Engineer: The target is a cyclophilin-like fold protein from Providencia, possibly one domain of it: MRKLMQALSLIVLLSSSDLFAEGDVMLKIQLETSSGEIATATLIDNQPAKDFYNSLPLTLTLSDFADTEKQARGLPNSLNTKESPKGYQPKSGDLAHYKPWNNFIIFYNDDNFANGLVLLGHLDNNIVIFSQKGDITVTMTKITP

The starting minibinder is: MLDLDGLTKDEVIEKVKKYKFIIYGAQSDDNYLALKVINPKGQKFNILYDLRKRKNLSPPPEI

Here is the predicted structure of the unmutated complex.
């Protein structure tokens, strides 16, 4: 009878293993403008997005292009796009990389398929911060899980 | 389909205009020309052109 009570303690430890879901945590970032406006984004599970995340923090000045996007040329580190598709069709709120000039892009309108474009993630909120005309300076930092 | 292969930068731009595409975005350096264009039917296309190889890297736009 005394040995049966110790087996029940092991069952309690198995209940703690329900924390395995932590292995599927999505990478998240904060974007803060020089005027103090804040947005967050969730990165997708691909190698360029991981490389981008690991390069943070970054401060970039983004300029309007074609009424669809804010962009900055010349990320400080190249992103590994070897396994990436040749391009994709962007949607409003996407964070993207453009291979020809190593750009970082935030889309605020939909656009058509673009060869050389690599999806990194998507804004969780506050897209309106980026659709305003004029240059915007943004500091991007990791959000710790 | 609009064939751009073999052209210089200026010839690409002139051919796009000759076929009555509207250019609503353009970026370039010595290596690449990127164009955002609208054909006469109102369809949008993104062109990425390798200036060194004189080759369209994008699906060719519809006329």
């Amino acid at each position: 009878m005394r040995k049966l009570m110790q087996a029940l303690s092991l069952i309690v430890l198995l209940s703690s293993s329900d924390l395995f879901a932590e292995g599927d945590v999505m990478l998240k970032i904060q974007l803060e403008t020089s005027s103090g406006e804040i947005a967050t984004a969730t990165l997708i599970d691909n190698q360029p997005a991981k490389d981008f995340y690991n390069s943070l923090p970054l401060t970039l000045t983004l300029s309007d292009f074609a009424d669809t996007e804010k962009q900055a040329r010349g990320l400080p580190n190249s992103l590994n796009t070897k396994e990436s598709p040749k391009g994709y069709q962007p949607k409003s709120g996407d964070l993207a990389h453009y291979k020809p000039w190593n750009n970082f892009i935030i889309f605020y309108n939909d656009d058509n398929f673009a060869n050389g474009l690599v999806l990194l993630g998507h804004l969780d909120n506050n897209i309106v911060i980026f659709s305003q005309k004029g240059d915007i300076t943004v500091t991007m930092t990791k959000i710790t899980p | 389909m609009l064939d751009l292969d073999g052209l210089t930068k200026d010839e690409v731009i002139e051919k796009v205009k000759k076929y009555k595409f509207i250019i609503y975005g353009a970026q370039s350096d010595d290596n690449y020309l990127a164009l955002k264009v609208i054909n006469p039917k109102g369809q949008k296309f993104n062109i990425l052109y390798d200036l060194r190889k004189r080759k369209n890297l994008s699906p060719p736009p519809e006329i």

Analyst: Every structure here, and every gain, loss or lack of effect, is computed rather than measured.

Engineer: Rate Q27E, in the binder's first strand, as positive, negative or null for affinity.

Analyst: Strongly negative, most likely. The binder's Gln27 lies against the target's Phe65 and Trp101 and hydrogen-bonds to its Gln71. Glutamate keeps the shape but adds a charge and cannot donate a hydrogen bond, which may matter in these surroundings. No reliable complex emerges, so the starting design remains the parent.

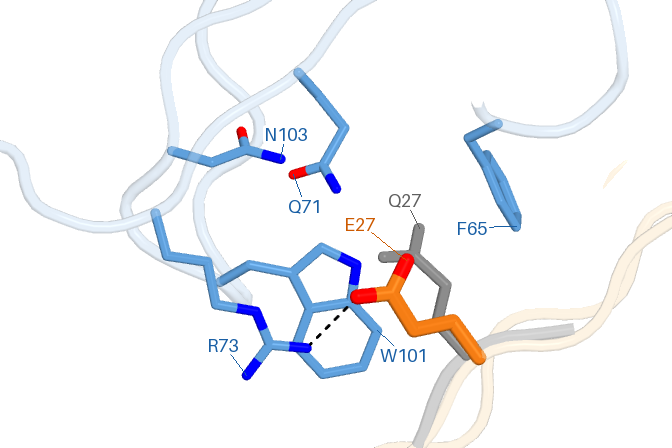
Q27E, with the old side chain in gray, the new one in orange, and target residues including Phe65, Gln71 and Trp101 in blue. Only one of the repeated predictions is pictured each time, with dashes for its possible hydrogen bonds; some don't hold up in repeat predictions, and the text doesn't count them.

Engineer: Rate Q27S: helps, hurts or neutral?

Analyst: It is predicted to hurt badly, and the binder again has no dependable placement. Serine is polar, but probably too short to cover the target's aromatic rings or reach its Gln71.

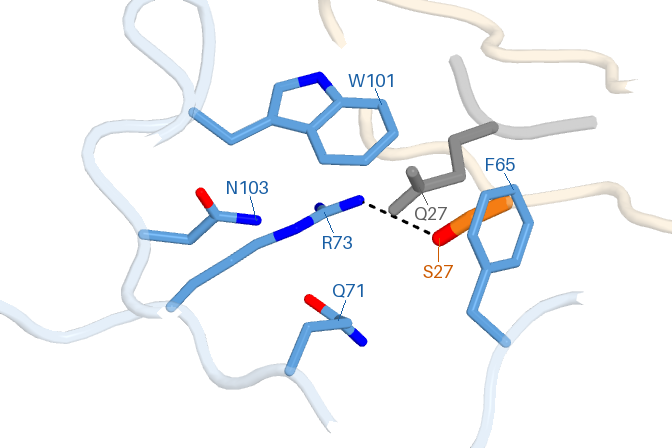
Q27S with the target's Phe65, Gln71 and Trp101.

Engineer: Would A34R, in the second strand, be worth keeping for binding purposes?

Analyst: Yes, predicted binding improves. The binder's Ala34 touches the target's Tyr98 and Trp101. Arginine keeps that contact, extends to Phe65 and forms a salt bridge with Glu69. A long side chain with a positive tip seems well suited to an aromatic site containing an acid. This mutant becomes the parent.

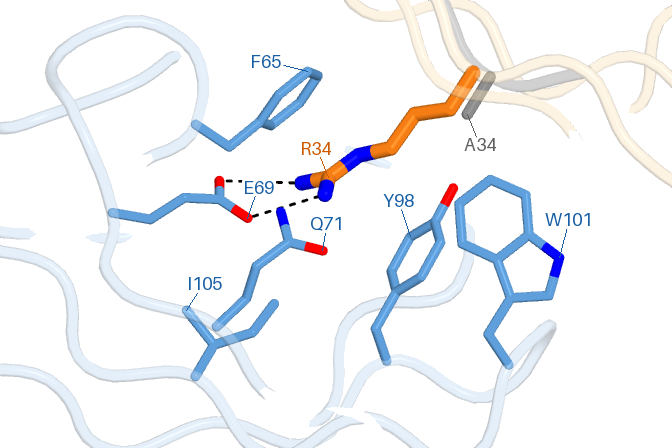
A34R with the target's Phe65, Glu69, Tyr98 and Trp101.

Engineer: Explain what Y24F and A26D, both in the first strand, do to binding.

Analyst: They impair it in the prediction. The binder's Phe24 still meets the target's Ala66, but lacks the hydroxyl that hydrogen-bonded to Asp111. Asp26, like the alanine before it, only grazes the target's Phe65. The binder's Lys44 also loses a backbone hydrogen bond to the target's Asn112. Either mutation could be responsible, and neither is kept.

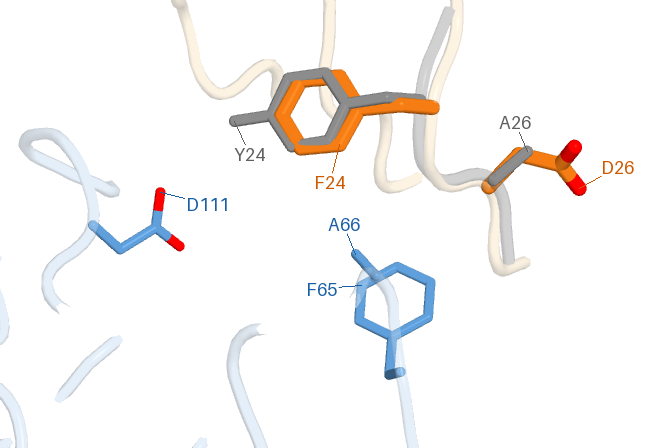
Y24F and A26D with the target's Phe65, Ala66 and Asp111.

Engineer: Is Q27Y with N46M, in the third strand, positive, negative or null?

Analyst: Very negative, most likely, with no trustworthy complex. Tyrosine puts a bulky ring where glutamine bonded to the target's Gln71. Methionine removes the binder's Asn46 amide, which hydrogen-bonds to the target's backbone at Asn112 and Phe113. Both changes disturb polar contacts, and their effects can't be separated.

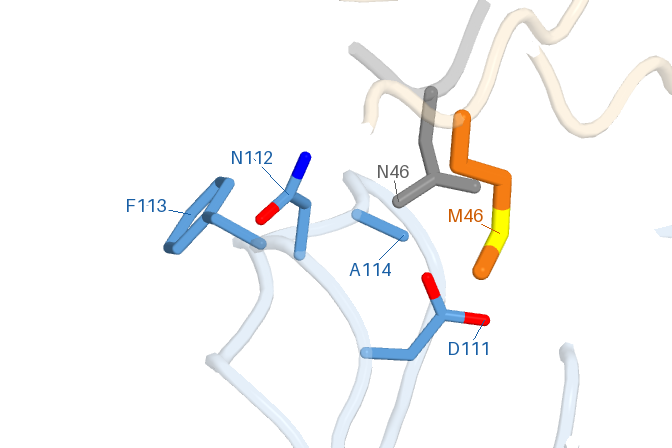
N46M with the target's Asp111, Asn112, Phe113 and Ala114.

Engineer: Does A26S alone help, hurt or do neither?

Analyst: Neither, by the prediction. Alanine and serine both merely brush the target's Phe65, so the added hydroxyl apparently has little to act on. The parent keeps alanine.

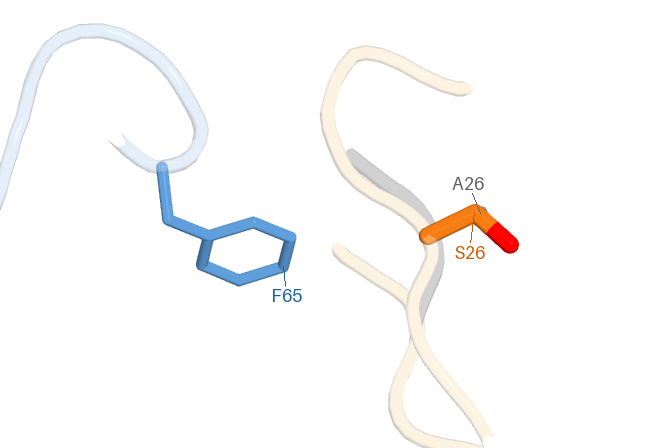
A26S with the target's Phe65.

Engineer: Would G25F, next door, be worth adopting?

Analyst: No, expected binding declines sharply. The binder's Gly25 makes only light contact with the target's Phe65 and Ala66. With phenylalanine, the complex can't be modelled convincingly, perhaps because the gap is too narrow for a ring.

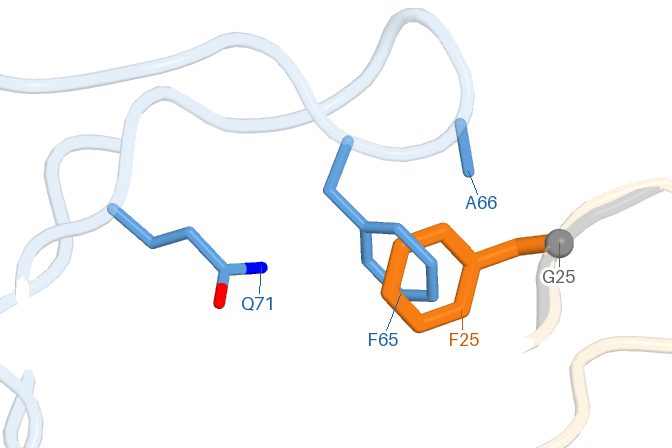
G25F laid onto the parent's pose, with the target's Phe65, Ala66 and Gln71.

Engineer: What do K36Q, in the second strand, and L57N, in a loop, do to binding?

Analyst: They are predicted to impair it severely, leaving the binder's placement uncertain. Its Lys36 rests against the target's Phe65 and Ala66 and forms salt bridges with Glu69 and Asp111, which neutral glutamine cannot do. Its Leu57 bonds to the target's Asn115 through the backbone, which asparagine could also do. The lost charge is the likelier cause, though the pair doesn't prove it.

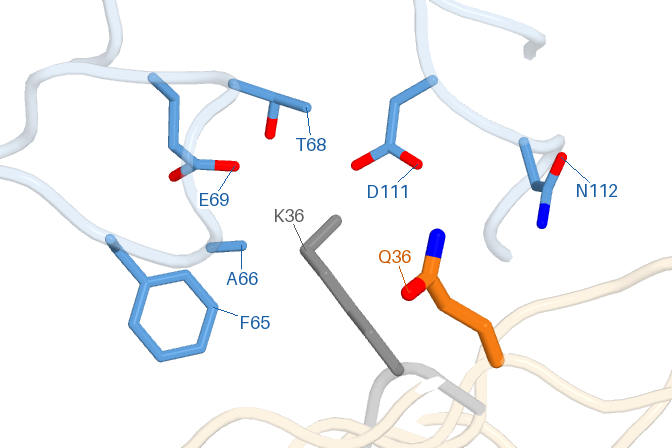
K36Q with the target's Phe65, Ala66, Glu69 and Asp111.

Engineer: Rate D29E, in the loop after the first strand, for affinity.

Analyst: Negative, most likely. The binder's Asp29 touches and hydrogen-bonds to the target's Trp101. The longer glutamate still touches the ring but trades that bond for a salt bridge with Arg73, which the binder's Asp30 now engages too. The binder's Tyr24 also loses its bond to the target's Asp111. Exposed salt bridges compete with water, so the new ones may not repay the losses.

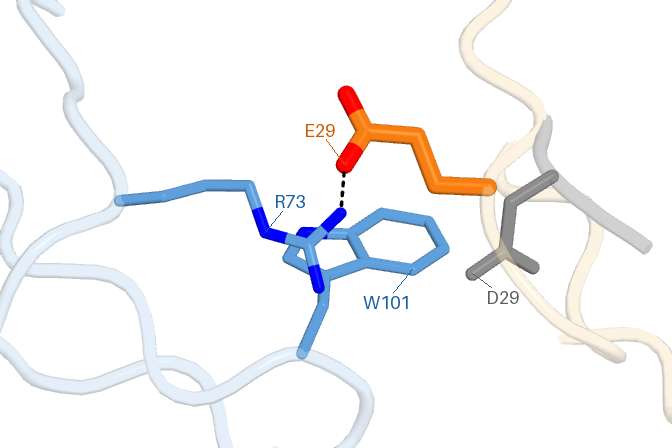
D29E with the target's Arg73 and Trp101.

Engineer: G25E: helps, hurts or neutral?

Analyst: It hurts greatly in the prediction. Unlike glycine, glutamate presses against the target's Phe65 and Ala66, and it hydrogen-bonds to the Ala66 backbone. However, the binder's Tyr24 lets go of the target's Ala66 and Asp111, and the Lys44 backbone bond to the target's Asn112 disappears. The side chain may be too large, or its charge awkward to bury.

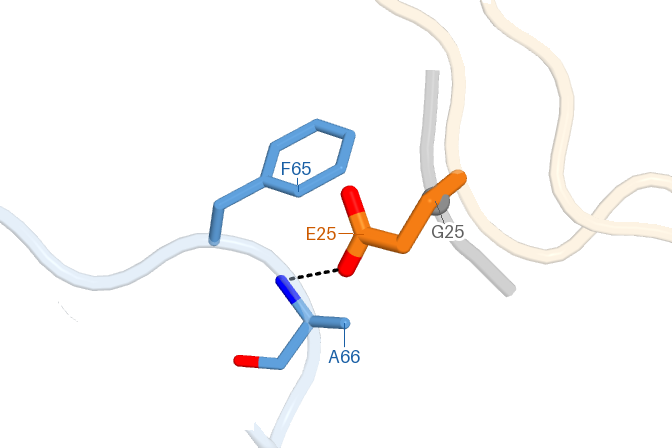
G25E with the target's Phe65 and Ala66.

Engineer: Would G25A together with Q27E be worth keeping?

Analyst: Yes, modelled binding improves, and this mutant becomes the parent. The binder's Ala25 turns glycine's light touch into close contact with the target's Phe65 and Ala66, suggesting that a methyl group fits. Glu27 keeps glutamine's contacts with the target's Phe65, Trp101 and Gln71 and adds a salt bridge to Arg73. The same Tyr24 and Lys44 contacts vanish as with G25E, so those losses alone don't explain that decline.

Q27E fared badly in the starting design, but here it has both Ala25 and Arg34 for company. Context evidently matters, and neither new mutation can take sole credit.

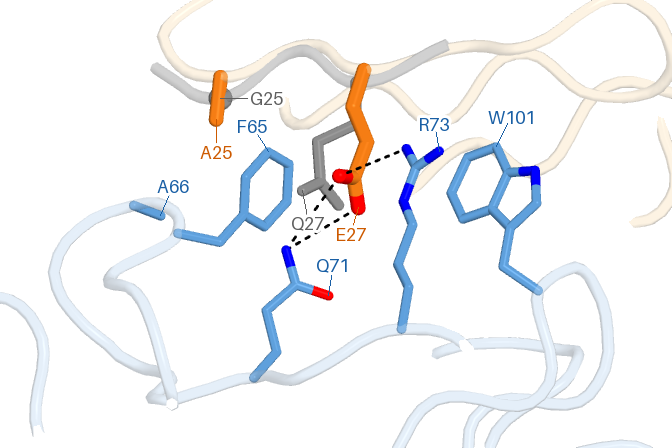
G25A and Q27E with the target's Phe65, Ala66, Gln71, Arg73 and Trp101.

Engineer: Explain what V16L, in the binder's helix, does to binding.

Analyst: It leaves predicted binding essentially unchanged. Neither valine nor leucine makes lasting contact with the target. The binder's Arg34 picks up a hydrogen bond to the target's Gln71, to no evident benefit. Valine stays.

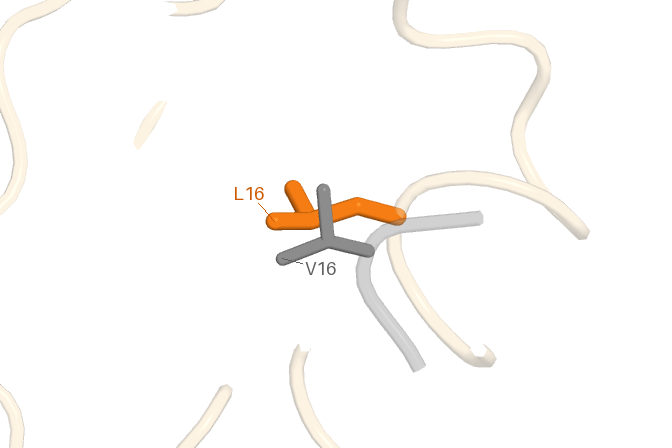
V16L, with no target residue near enough to draw.

Engineer: Rate Y32F, in the second strand, with L48Q, in the third: positive, negative or null?

Analyst: Strongly negative, most likely, and no credible complex forms. The binder's Tyr32 lies against the target's Pro100 and Trp101, and its Leu48 also meets Pro100. Phenylalanine keeps the ring but drops the hydroxyl, while glutamine makes a hydrophobic contact polar. The latter is the bigger chemical change, but the blame can't be assigned.

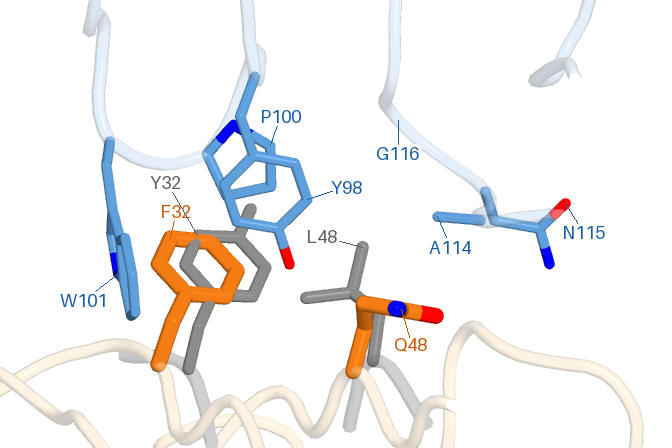
Y32F and L48Q with the target's Pro100, Trp101 and Asn115.

Engineer: Does L48P help, hurt or make no difference?

Analyst: It is expected to hurt badly, and the binder can't be positioned reliably. Proline removes leucine's reach toward the target's Pro100. It also lacks a backbone NH and tends to disrupt strands, so the binder's fold may suffer too.

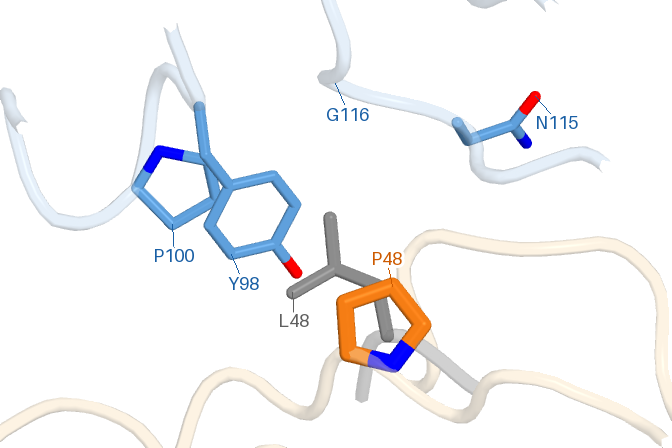
L48P with the target's Tyr98, Pro100 and Asn115.

Engineer: If Y32I were adopted, would it be worth keeping?

Analyst: No, predicted binding drops steeply. Isoleucine still touches the target's Pro100 and Trp101, and the binder's Leu48 even gains contact with the target's Asn115, so the contacts alone don't explain it. A flat aromatic ring may fit against proline and tryptophan better than a branched chain does.

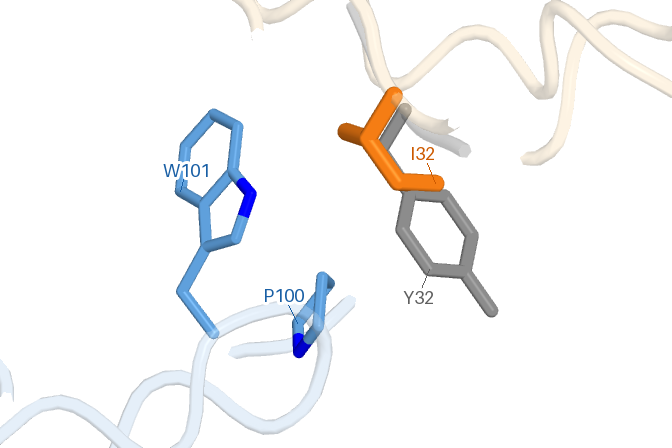
Y32I with the target's Pro100 and Trp101.

Engineer: What do D29F and K44W, in the third strand, do to binding?

Analyst: They greatly impair it in the prediction. The binder's Phe29 lies against the target's Arg73 and Trp101, with a backbone hydrogen bond to Trp101 in place of aspartate's bond. Where lysine only skimmed the target's Asn112, Trp44 rests against it and bonds to it through the backbone. The binder's Arg34 and Leu48 also gain contact with the target's Gln71 and Asn115, respectively. These gains don't account for the decline, though losing the Asp29 carboxylate may contribute.

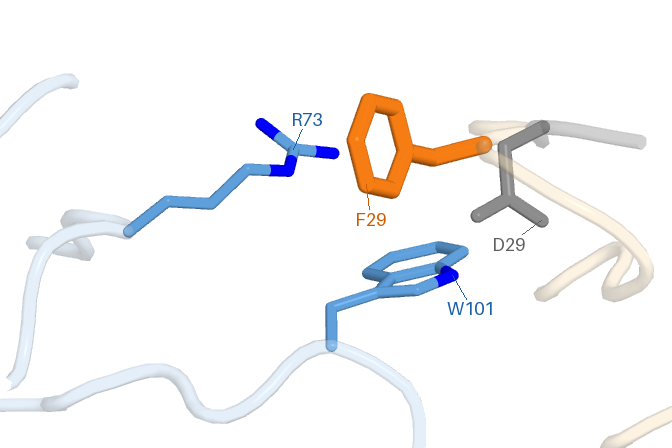
D29F with the target's Arg73 and Trp101.

Engineer: Rate L35A, in the second strand, as positive, negative or null.

Analyst: Positive, most likely, and it joins the parent. Neither leucine nor alanine has a steady contact with the target, but the binder's Tyr24 returns to the target's Ala66. Neighbouring side chains in a strand point opposite ways, so position 35 presumably faces away from the surface that Arg34 and Lys36 engage. Trimming it may let the binder settle differently.

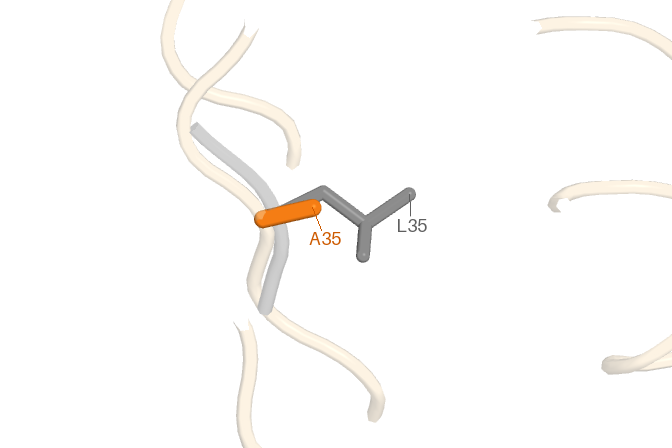
L35A, with no target residue near enough to draw.

Engineer: K44Q with N46W: helps, hurts or neutral?

Analyst: The pair is predicted to hurt severely. The binder's Asn46 hydrogen-bonds to the target's Asp111 and to the backbone of Asn112 and Phe113. Tryptophan gives these up and lodges among target residues including Phe65, Tyr98, Trp101, Ile105 and Phe107, bonding through its backbone to Tyr98. Gln44 meets the target's Phe113, whereas lysine skimmed Asn112.

Meanwhile, the binder's Asp29 loses its bond to the target's Trp101, and its Pro59 leaves Phe113. This suggests that the large ring is buried at the cost of shifting the binder, though K44Q may share the blame.

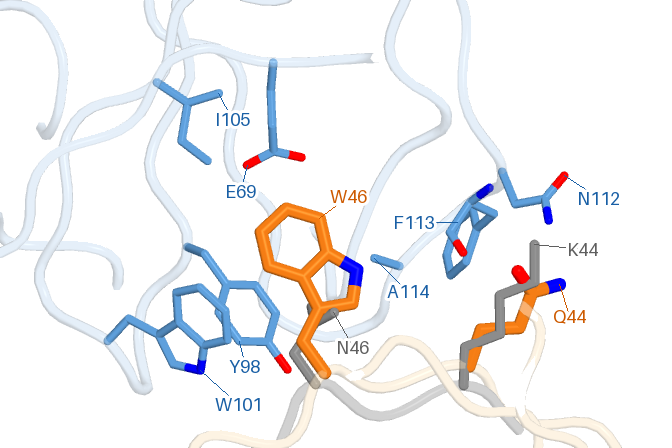
N46W and K44Q, with the parent laid onto the new pose, beside the target's Tyr98, Trp101, Asn112 and Phe113.

Engineer: Would M1S, at the binder's N-terminus, be worth adopting along with V16L?

Analyst: Not especially; expected binding barely changes. Neither position holds a contact with the target before or after, which fits the earlier result for V16L. The parent stays.

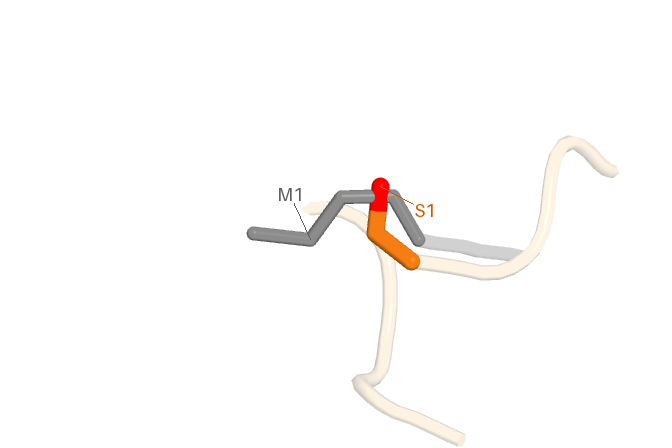
M1S, with no target residue near enough to draw.

Engineer: Which design is best overall?

Analyst: The one carrying G25A, Q27E, A34R and L35A. It is predicted to bind far better than the start, with a confidently modelled interface. Its sequence is: MLDLDGLTKDEVIEKVKKYKFIIYAAESDDNYLRAKVINPKGQKFNILYDLRKRKNLSPPPEI

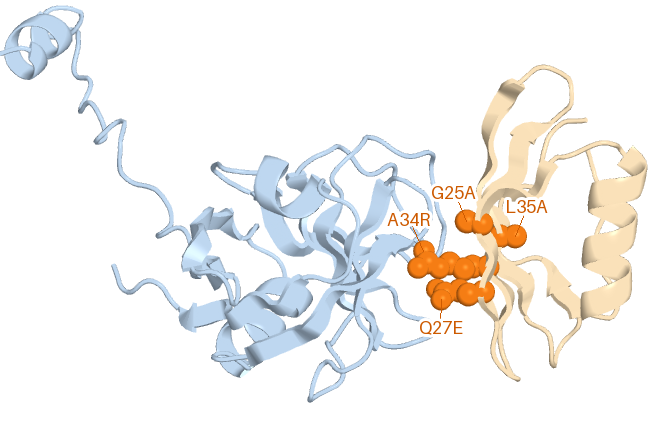
The final complex, with the target in pale blue, the binder in pale orange and the side chains changed from the start as orange spheres.

Engineer: What does this target want from a binder?

Analyst: The predictions favor long, positive side chains at binder positions 34 and 36. Arg34 lies among the target's Phe65, Tyr98 and Trp101 and pairs with Glu69, while Lys36 bridges Glu69 and Asp111. Around the target's Pro100 and Trp101, they favor tyrosine at 32, leucine at 48 and a short, hydrogen-bonding aspartate at 29. Asparagine at 46 suits the target's loop from Asp111 to Ala114, supported by the binder's Pro59 and Leu57 backbone.

Position 25 appears to need a small residue, and 27 a glutamine-sized polar one that reaches the target's Gln71. Glutamate is favored there only alongside Ala25 and Arg34, and its salt bridge to the target's Arg73 is absent from the final model. Away from the interface, alanine is preferred to leucine at 35.

The predictions argue against bulk at 25, serine at 27, glutamate at 29, isoleucine at 32 and proline at 48. Less certainly, since these mutations came in pairs, they discourage removing the charge at 36 or the amide at 46. Extra contacts alone are a poor guide, as several mutants add them and are still predicted to bind worse.